A protein surface that mixes exposed aromatic rings with glycine-containing loops poses two chemical problems at once: the rings are greasy and need covering, while the loop backbone is polar and needs hydrogen-bond partners wherever water is displaced. Such is the site here, on UDP-N-acetylglucosamine acyltransferase from Stenotrophomonas. Every structure below, and every gain, loss or tie, comes from computation rather than measurement.

The target sequence: MKKFLFAAIIAASLVGCTTNPPLNFSVPNVGVSSKKIDGELKSLTVTLARPDEAKGKIPAQAQHEVPQMWQNALTEALNKMAVFRDDAPVKLSLSVKILAIDIPSFGASMTTKTIARYELIDRATGSIVYTQDVSASGEVPFNYAFAGVIRARESISRSAQNNIAQFLQALETVDISKPMFPNKQEAP

The starting minibinder, three helices in 66 residues: SLMELVRLAFYDLGPGEPEHIEPYIRLLEELRERMRRDPSVSPEEIEKFEKSYREVKRYYEERKRQ

Each trial makes swaps in the parent, meaning the best binder so far.

Q: With Tyr11 to Ile and Glu55 to Gln, is the binder expected to hold the target more weakly than the parent does, or more strongly?

A: Far more weakly, the prediction says. Tyr11, on the binder's first helix, lies against target Phe106, Met110, Gly148, Val149 and Ala152 and hydrogen-bonds to the backbone of Pro104. Ile keeps only a backbone bond to Gly148. Gln55, on the third helix, preserves the glutamate's contacts with target Ala108 and Ser109, so the likelier cause is Ile11, which lacks tyrosine's reach and hydroxyl. The parent stays.

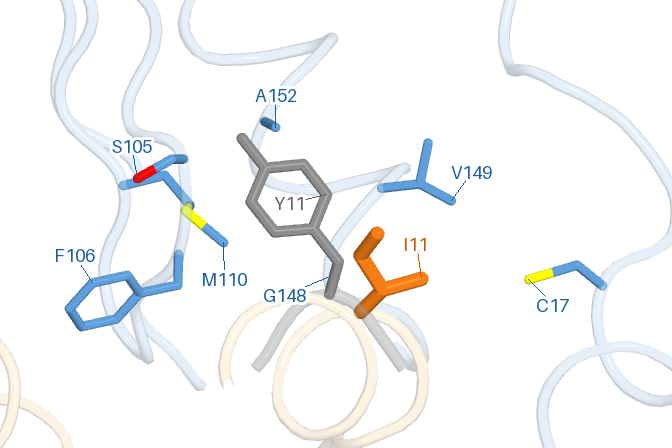
Tyr11 to Ile near target Phe106, Met110 and Val149, with the old side chain gray, the new one orange and target residues blue. The close-ups each come from a single predicted structure, whose polar contacts are dashed; the text follows the consensus of the predictions, so the two can differ.

Q: Is there any predicted binding penalty from Arg26 to Gln and Phe49 to Arg?

A: Yes, a large predicted penalty, and the binder can no longer be placed reliably. Arg26, on the second helix, has no lasting contact with the target, whereas Phe49, on the third, rests against target Phe106. Putting a charge where two rings meet is the more plausible problem, though neither swap is tested alone. Both are dropped.

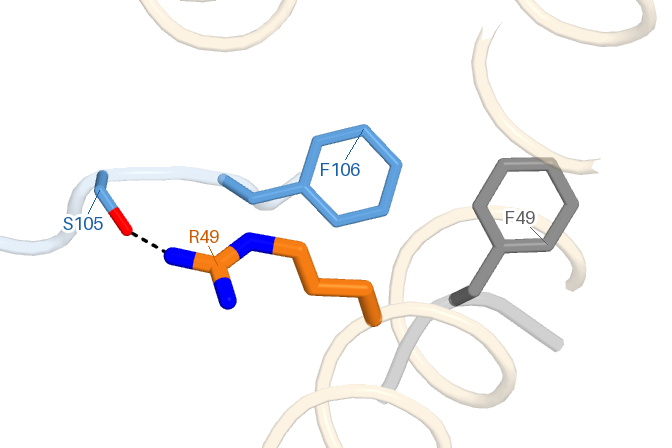
Phe49 to Arg, with target Ser105 and Phe106.

Q: Up, down or flat: where does computed binding go after Tyr24 to Asp and Leu27 to Ile?

A: Sharply down, as modelled. On the binder's second helix, Tyr24 grazes target Ile9 and Leu27 sits against target Phe6; neither replacement keeps a steady contact. Binder Pro15 also leaves target Phe146, although binder Lys48 gains a hydrogen bond to target Ser105. A new charge and a beta-branched side chain could each unsettle this helix. The parent is unchanged.

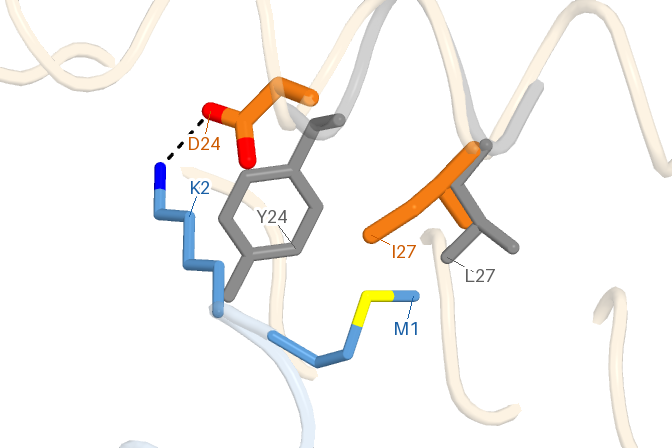
Leu27 to Ile and Tyr24 to Asp, the old binder overlaid on the new pose, with target Met1 and Lys2.

Q: What do Gly16 to Asn and Glu30 to Arg do to the interaction with the target?

A: They are predicted to tighten it. Local contacts do not explain why: loop position 16 has no steady target partner before or after, and Arg30, on the second helix, gives up the glutamate's salt bridge to target Lys2. Elsewhere, binder Phe10 gains a backbone hydrogen bond to target Gly148, and binder Ser52 and Tyr59 reach target Ala108 and Asn143, respectively. Binder Leu13 loses its hold on target Phe142, Gly148 and Arg151. The binder may simply be seated better. Both swaps enter the parent.

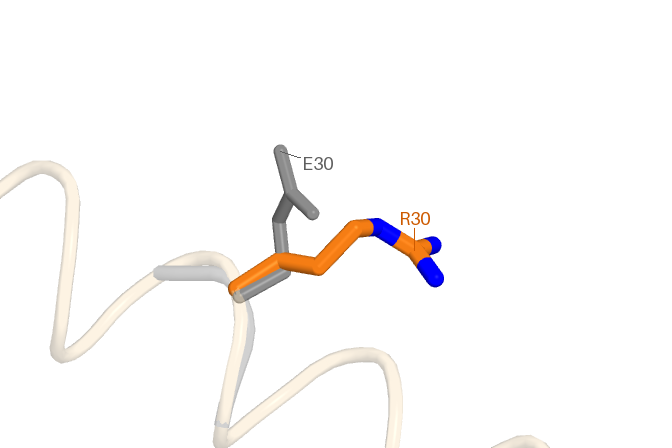
Glu30 to Arg, the old binder overlaid on the new pose, with no target residue near enough to draw.

Q: What is the likely effect of Asp12 to Tyr and Gly14 to Ser?

A: Likely a gain in binding, as modelled. In this parent, Asp12 at the end of the first helix has no stable partner, and Gly14 in the following loop only brushes target Phe146. Tyr12 now covers target Leu14 and Val149, nonpolar surface better suited to a ring than a carboxylate. Ser14 meets target Phe142 and hydrogen-bonds to the backbone of Phe146. Binder Asn16 also settles against Phe146, while binder Tyr11 slips off target Phe106. Either swap could be responsible, and both carry forward.

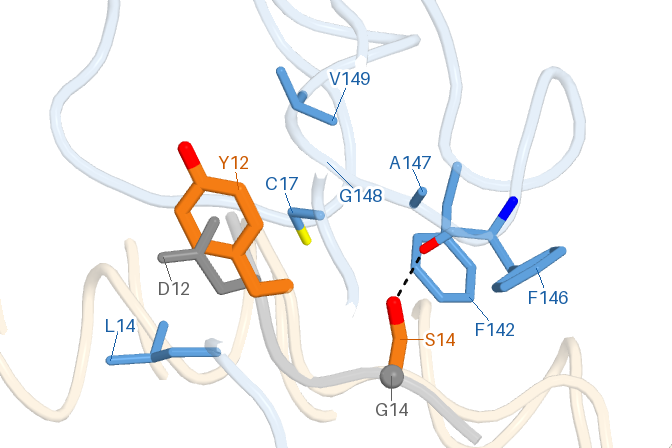
Asp12 to Tyr and Gly14 to Ser, the old binder overlaid on the new pose, with target Leu14, Phe142, Phe146 and Val149.

Q: Is a variant with Tyr24 to Phe and Tyr59 to His predicted to bind more weakly than this new parent, or more strongly?

A: More weakly, by the prediction. Tyr59, on the third helix, touches target Phe142 and Asn143, and the smaller His keeps only Phe142. Binder Ser52 loses target Ala108, and binder Glu55 loses a hydrogen bond to the backbone of target Phe142. Position 24 has no steady target contact with either ring, so any effect of removing its hydroxyl is probably indirect. Neither swap is kept.

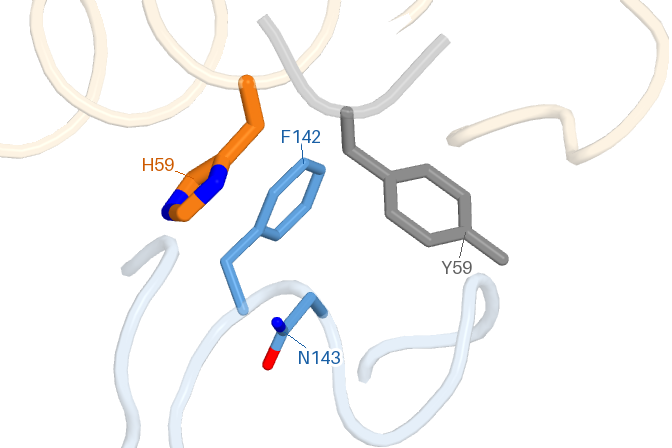
Tyr59 to His, with target Phe142 and Asn143.

Q: Do Leu5 to Glu and Tyr59 to His carry a computed binding penalty?

A: None is predicted, and no bonus either. Glu5, on the first helix, abandons the leucine's contact with target Phe6, and binder Tyr12 parts from target Leu14. This time His59 holds both target Phe142 and Asn143. Histidine can apparently serve here, which casts suspicion on Tyr24 to Phe, or that particular pairing, in the previous trial. The parent stands.

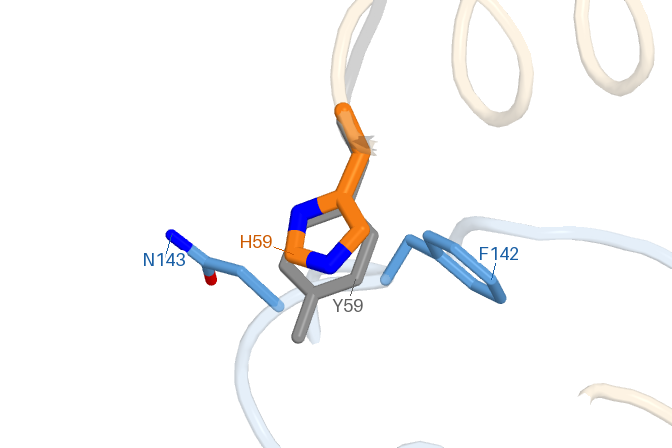
Tyr59 to His, the old binder overlaid on the new pose, beside target Phe142 and Asn143.

Q: Is predicted binding up, down or flat after Leu5 to Glu and Leu8 to Tyr?

A: Flat, by computation. Glu5 again lets go of target Phe6. Leu8, also on the first helix, only skims target Ile10 and Leu14, and Tyr8 finds no lasting partner. The Tyr12 contact with target Leu14 and the Glu55 bond to target Phe142 lapse too, suggesting that neither is essential. The swaps are set aside.

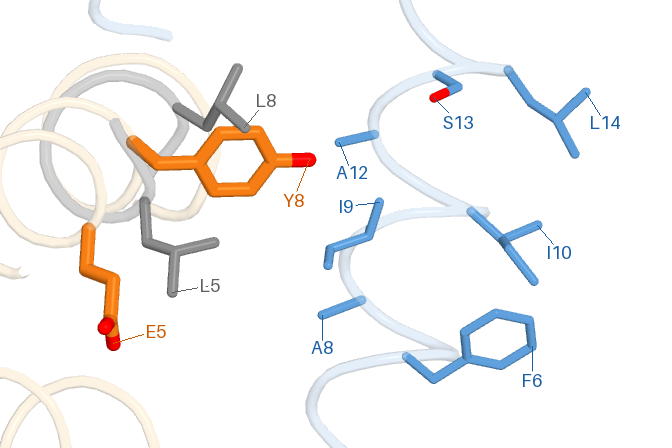
Leu8 to Tyr and Leu5 to Glu, with target residues including Phe6, Ile9, Ile10 and Leu14.

Q: How does the interaction respond to Leu8 to Tyr together with Tyr59 to His?

A: It holds, with no notable change predicted. Tyr8 now leans on target Ile9, His59 retains target Phe142 and Asn143, and binder Tyr12 loses target Leu14. Position 8 seems to be at the margin, where a large ring is tolerated but earns little. The parent remains.

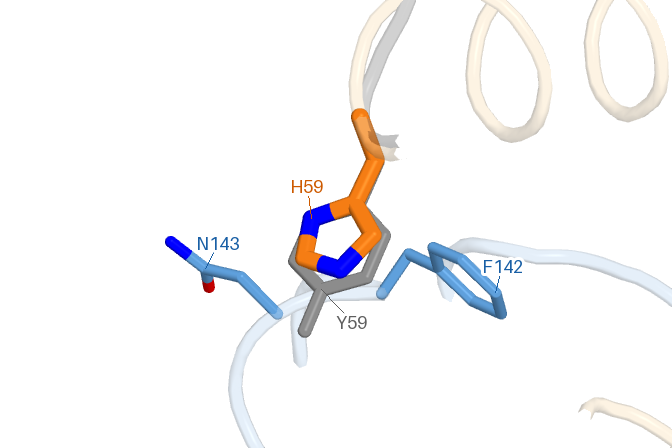
Tyr59 to His next to target Phe142 and Asn143, with the old binder superimposed on the new pose.

Q: What should we expect from Phe10 to His and Phe49 to Leu?

A: A large predicted loss in binding, with no dependable bound structure. In the parent, Phe10 on the first helix covers target Phe106, Gly107 and Ala108 while its backbone hydrogen-bonds to Gly148 and Arg151. Binder Phe49 also contacts Phe106. His is more polar and Leu is not aromatic, so either could spoil this cluster of rings. Both are discarded.

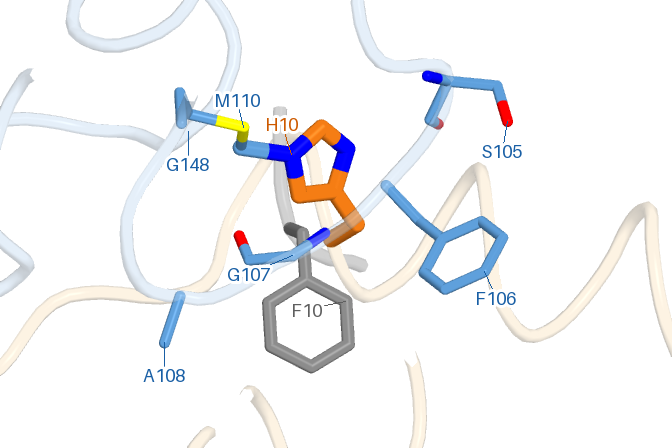
Phe10 to His, with target residues including Phe106, Gly107, Ala108 and Gly148.

Q: Are Glu45 to Asp and Val56 to Phe expected to make a weaker binder than the parent, or a stronger one?

A: A much weaker one, as computed. Both third-helix positions still meet the target: Asp45 lies against Phe106, which Glu45 hardly reaches, and Phe56 contacts Phe142 as Val56 does. However, binder Ser14 and Glu55 lose their contact and hydrogen bond, respectively, with Phe142, and binder Tyr12 leaves target Leu14. The bulky ring may crowd its neighbors away from Phe142, though aspartate's poorer fit in helices could contribute. The parent is retained.

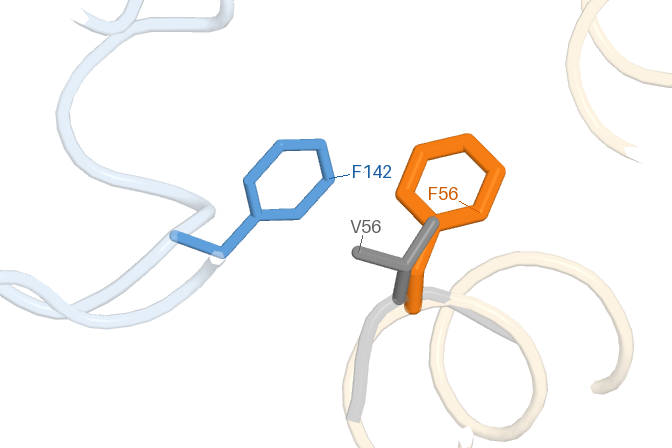
Val56 to Phe, the old binder overlaid on the new pose, with target Phe142.

Q: Any penalty to modelled binding from Leu5 to Gly and Glu55 to Ala?

A: No penalty and no bonus in the prediction. Gly5 loses target Phe6, and binder Tyr12 loses target Leu14. Glu55 touches target Ala108, Ser109 and Phe142, hydrogen-bonding to Ser109 and the Phe142 backbone, yet Ala55 merely grazes Ala108. Those bonds may be worth little because water can replace them. The parent stays.

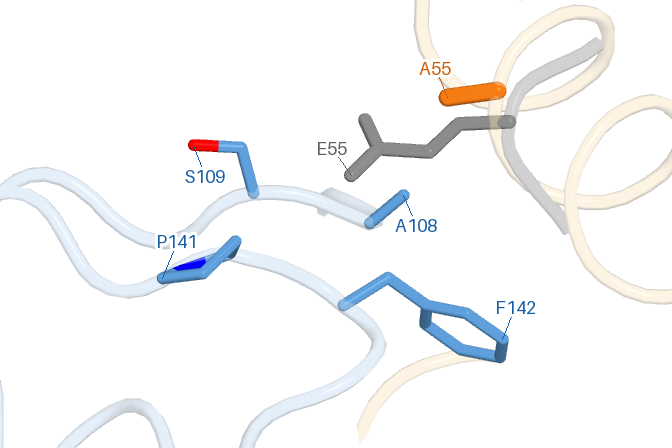
Glu55 to Ala, with target Ala108, Ser109, Pro141 and Phe142.

Q: After Leu5 to Thr and Phe10 to Arg, does predicted binding go up, down or stay flat?

A: Far down, as computed, and the binder's placement becomes uncertain. Leu5's contact with target Phe6 has already looked dispensable with Glu and Gly. That points to Arg10, which brings a flexible, charged side chain to the place where a ring covers target Phe106, Gly107 and Ala108. Neither swap carries forward.

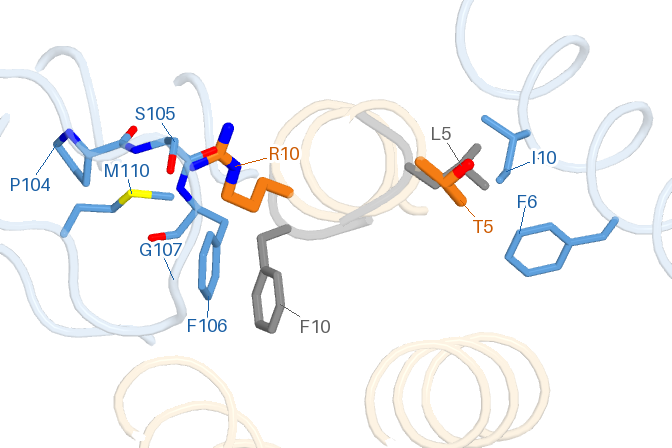
Phe10 to Arg and Leu5 to Thr, the variant overlaid on the parent's pose, with target residues including Phe6, Phe106 and Gly107.

Q: What happens to the interaction with Arg7 to Phe and Tyr59 to Phe?

A: Nothing notable; it is expected to hold. Position 7, on the first helix, only brushes target Ser105 and Phe106 with either side chain. Phe59 keeps target Phe142 and Asn143 and adds Phe146, while binder Tyr12 loses target Leu14. The hydroxyl of Tyr59 therefore looks unnecessary. The parent is unchanged.

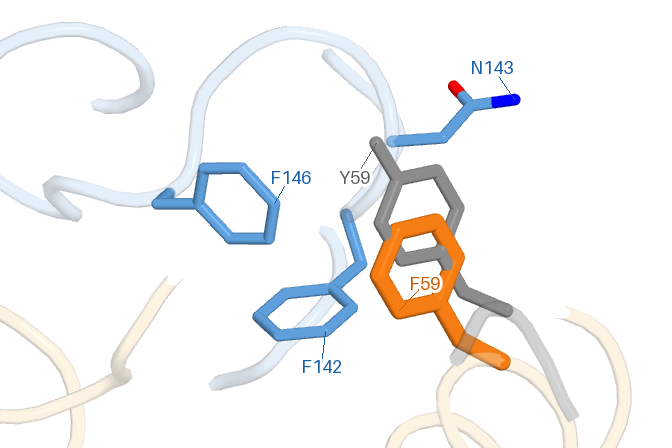
Tyr59 to Phe, with target Phe142, Asn143 and Phe146.

Q: What is the likely result of Phe49 to Trp and Glu55 to Arg?

A: A steep loss in predicted binding, with no trustworthy arrangement of the complex. Trp may be too bulky for Phe49's place against target Phe106. Position 55 tolerates Ala, but a long, positive Arg beside target Ser109 and Phe142 could bring its own trouble. Both swaps are dropped.

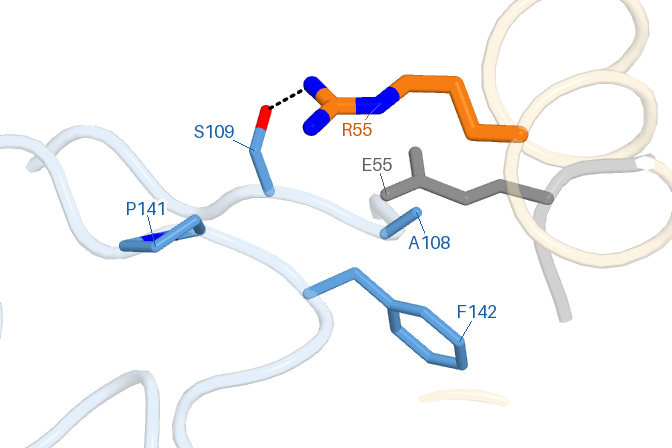
Glu55 to Arg, with target Ala108, Ser109, Pro141 and Phe142.

The best design overall carries Asp12 to Tyr, Gly14 to Ser, Gly16 to Asn and Glu30 to Arg. It is predicted to bind better than the start, with a confidently modelled interface.

Its sequence: SLMELVRLAFYYLSPNEPEHIEPYIRLLERLRERMRRDPSVSPEEIEKFEKSYREVKRYYEERKRQ

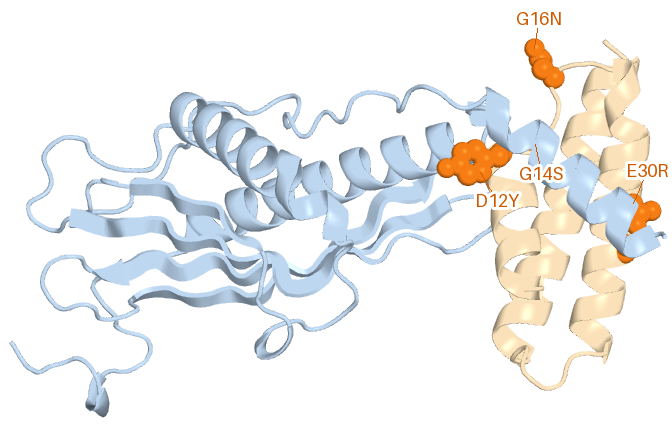
The final complex, target pale blue and binder pale orange, with side chains that differ from the start as orange spheres.

The predictions favor a binder that surrounds target Phe106 with nonpolar side chains, notably Phe10 and Phe49, and extends Tyr11 across target Met110, Val149 and Ala152 to the Pro104 backbone. Every variant that alters one of those three rings fares far worse, though always with a second swap present. Around target Phe142, the predictions favor a compact Val56, a small hydrogen-bonding Ser14 and a ring at binder position 59. Tyr12 by target Val149 accompanies a gain, as does the Asn16 and Arg30 pair, for less evident reasons.

Binder positions 5, 7 and 8 appear forgiving, and Glu55's hydrogen bonds and the salt bridge to target Lys2 look optional. The changes to avoid, on these predictions, are charge or altered ring size at binder positions 10 and 49, a shorter side chain at 11, extra bulk at 56 and, more tentatively, replacement of Tyr24 or Leu27.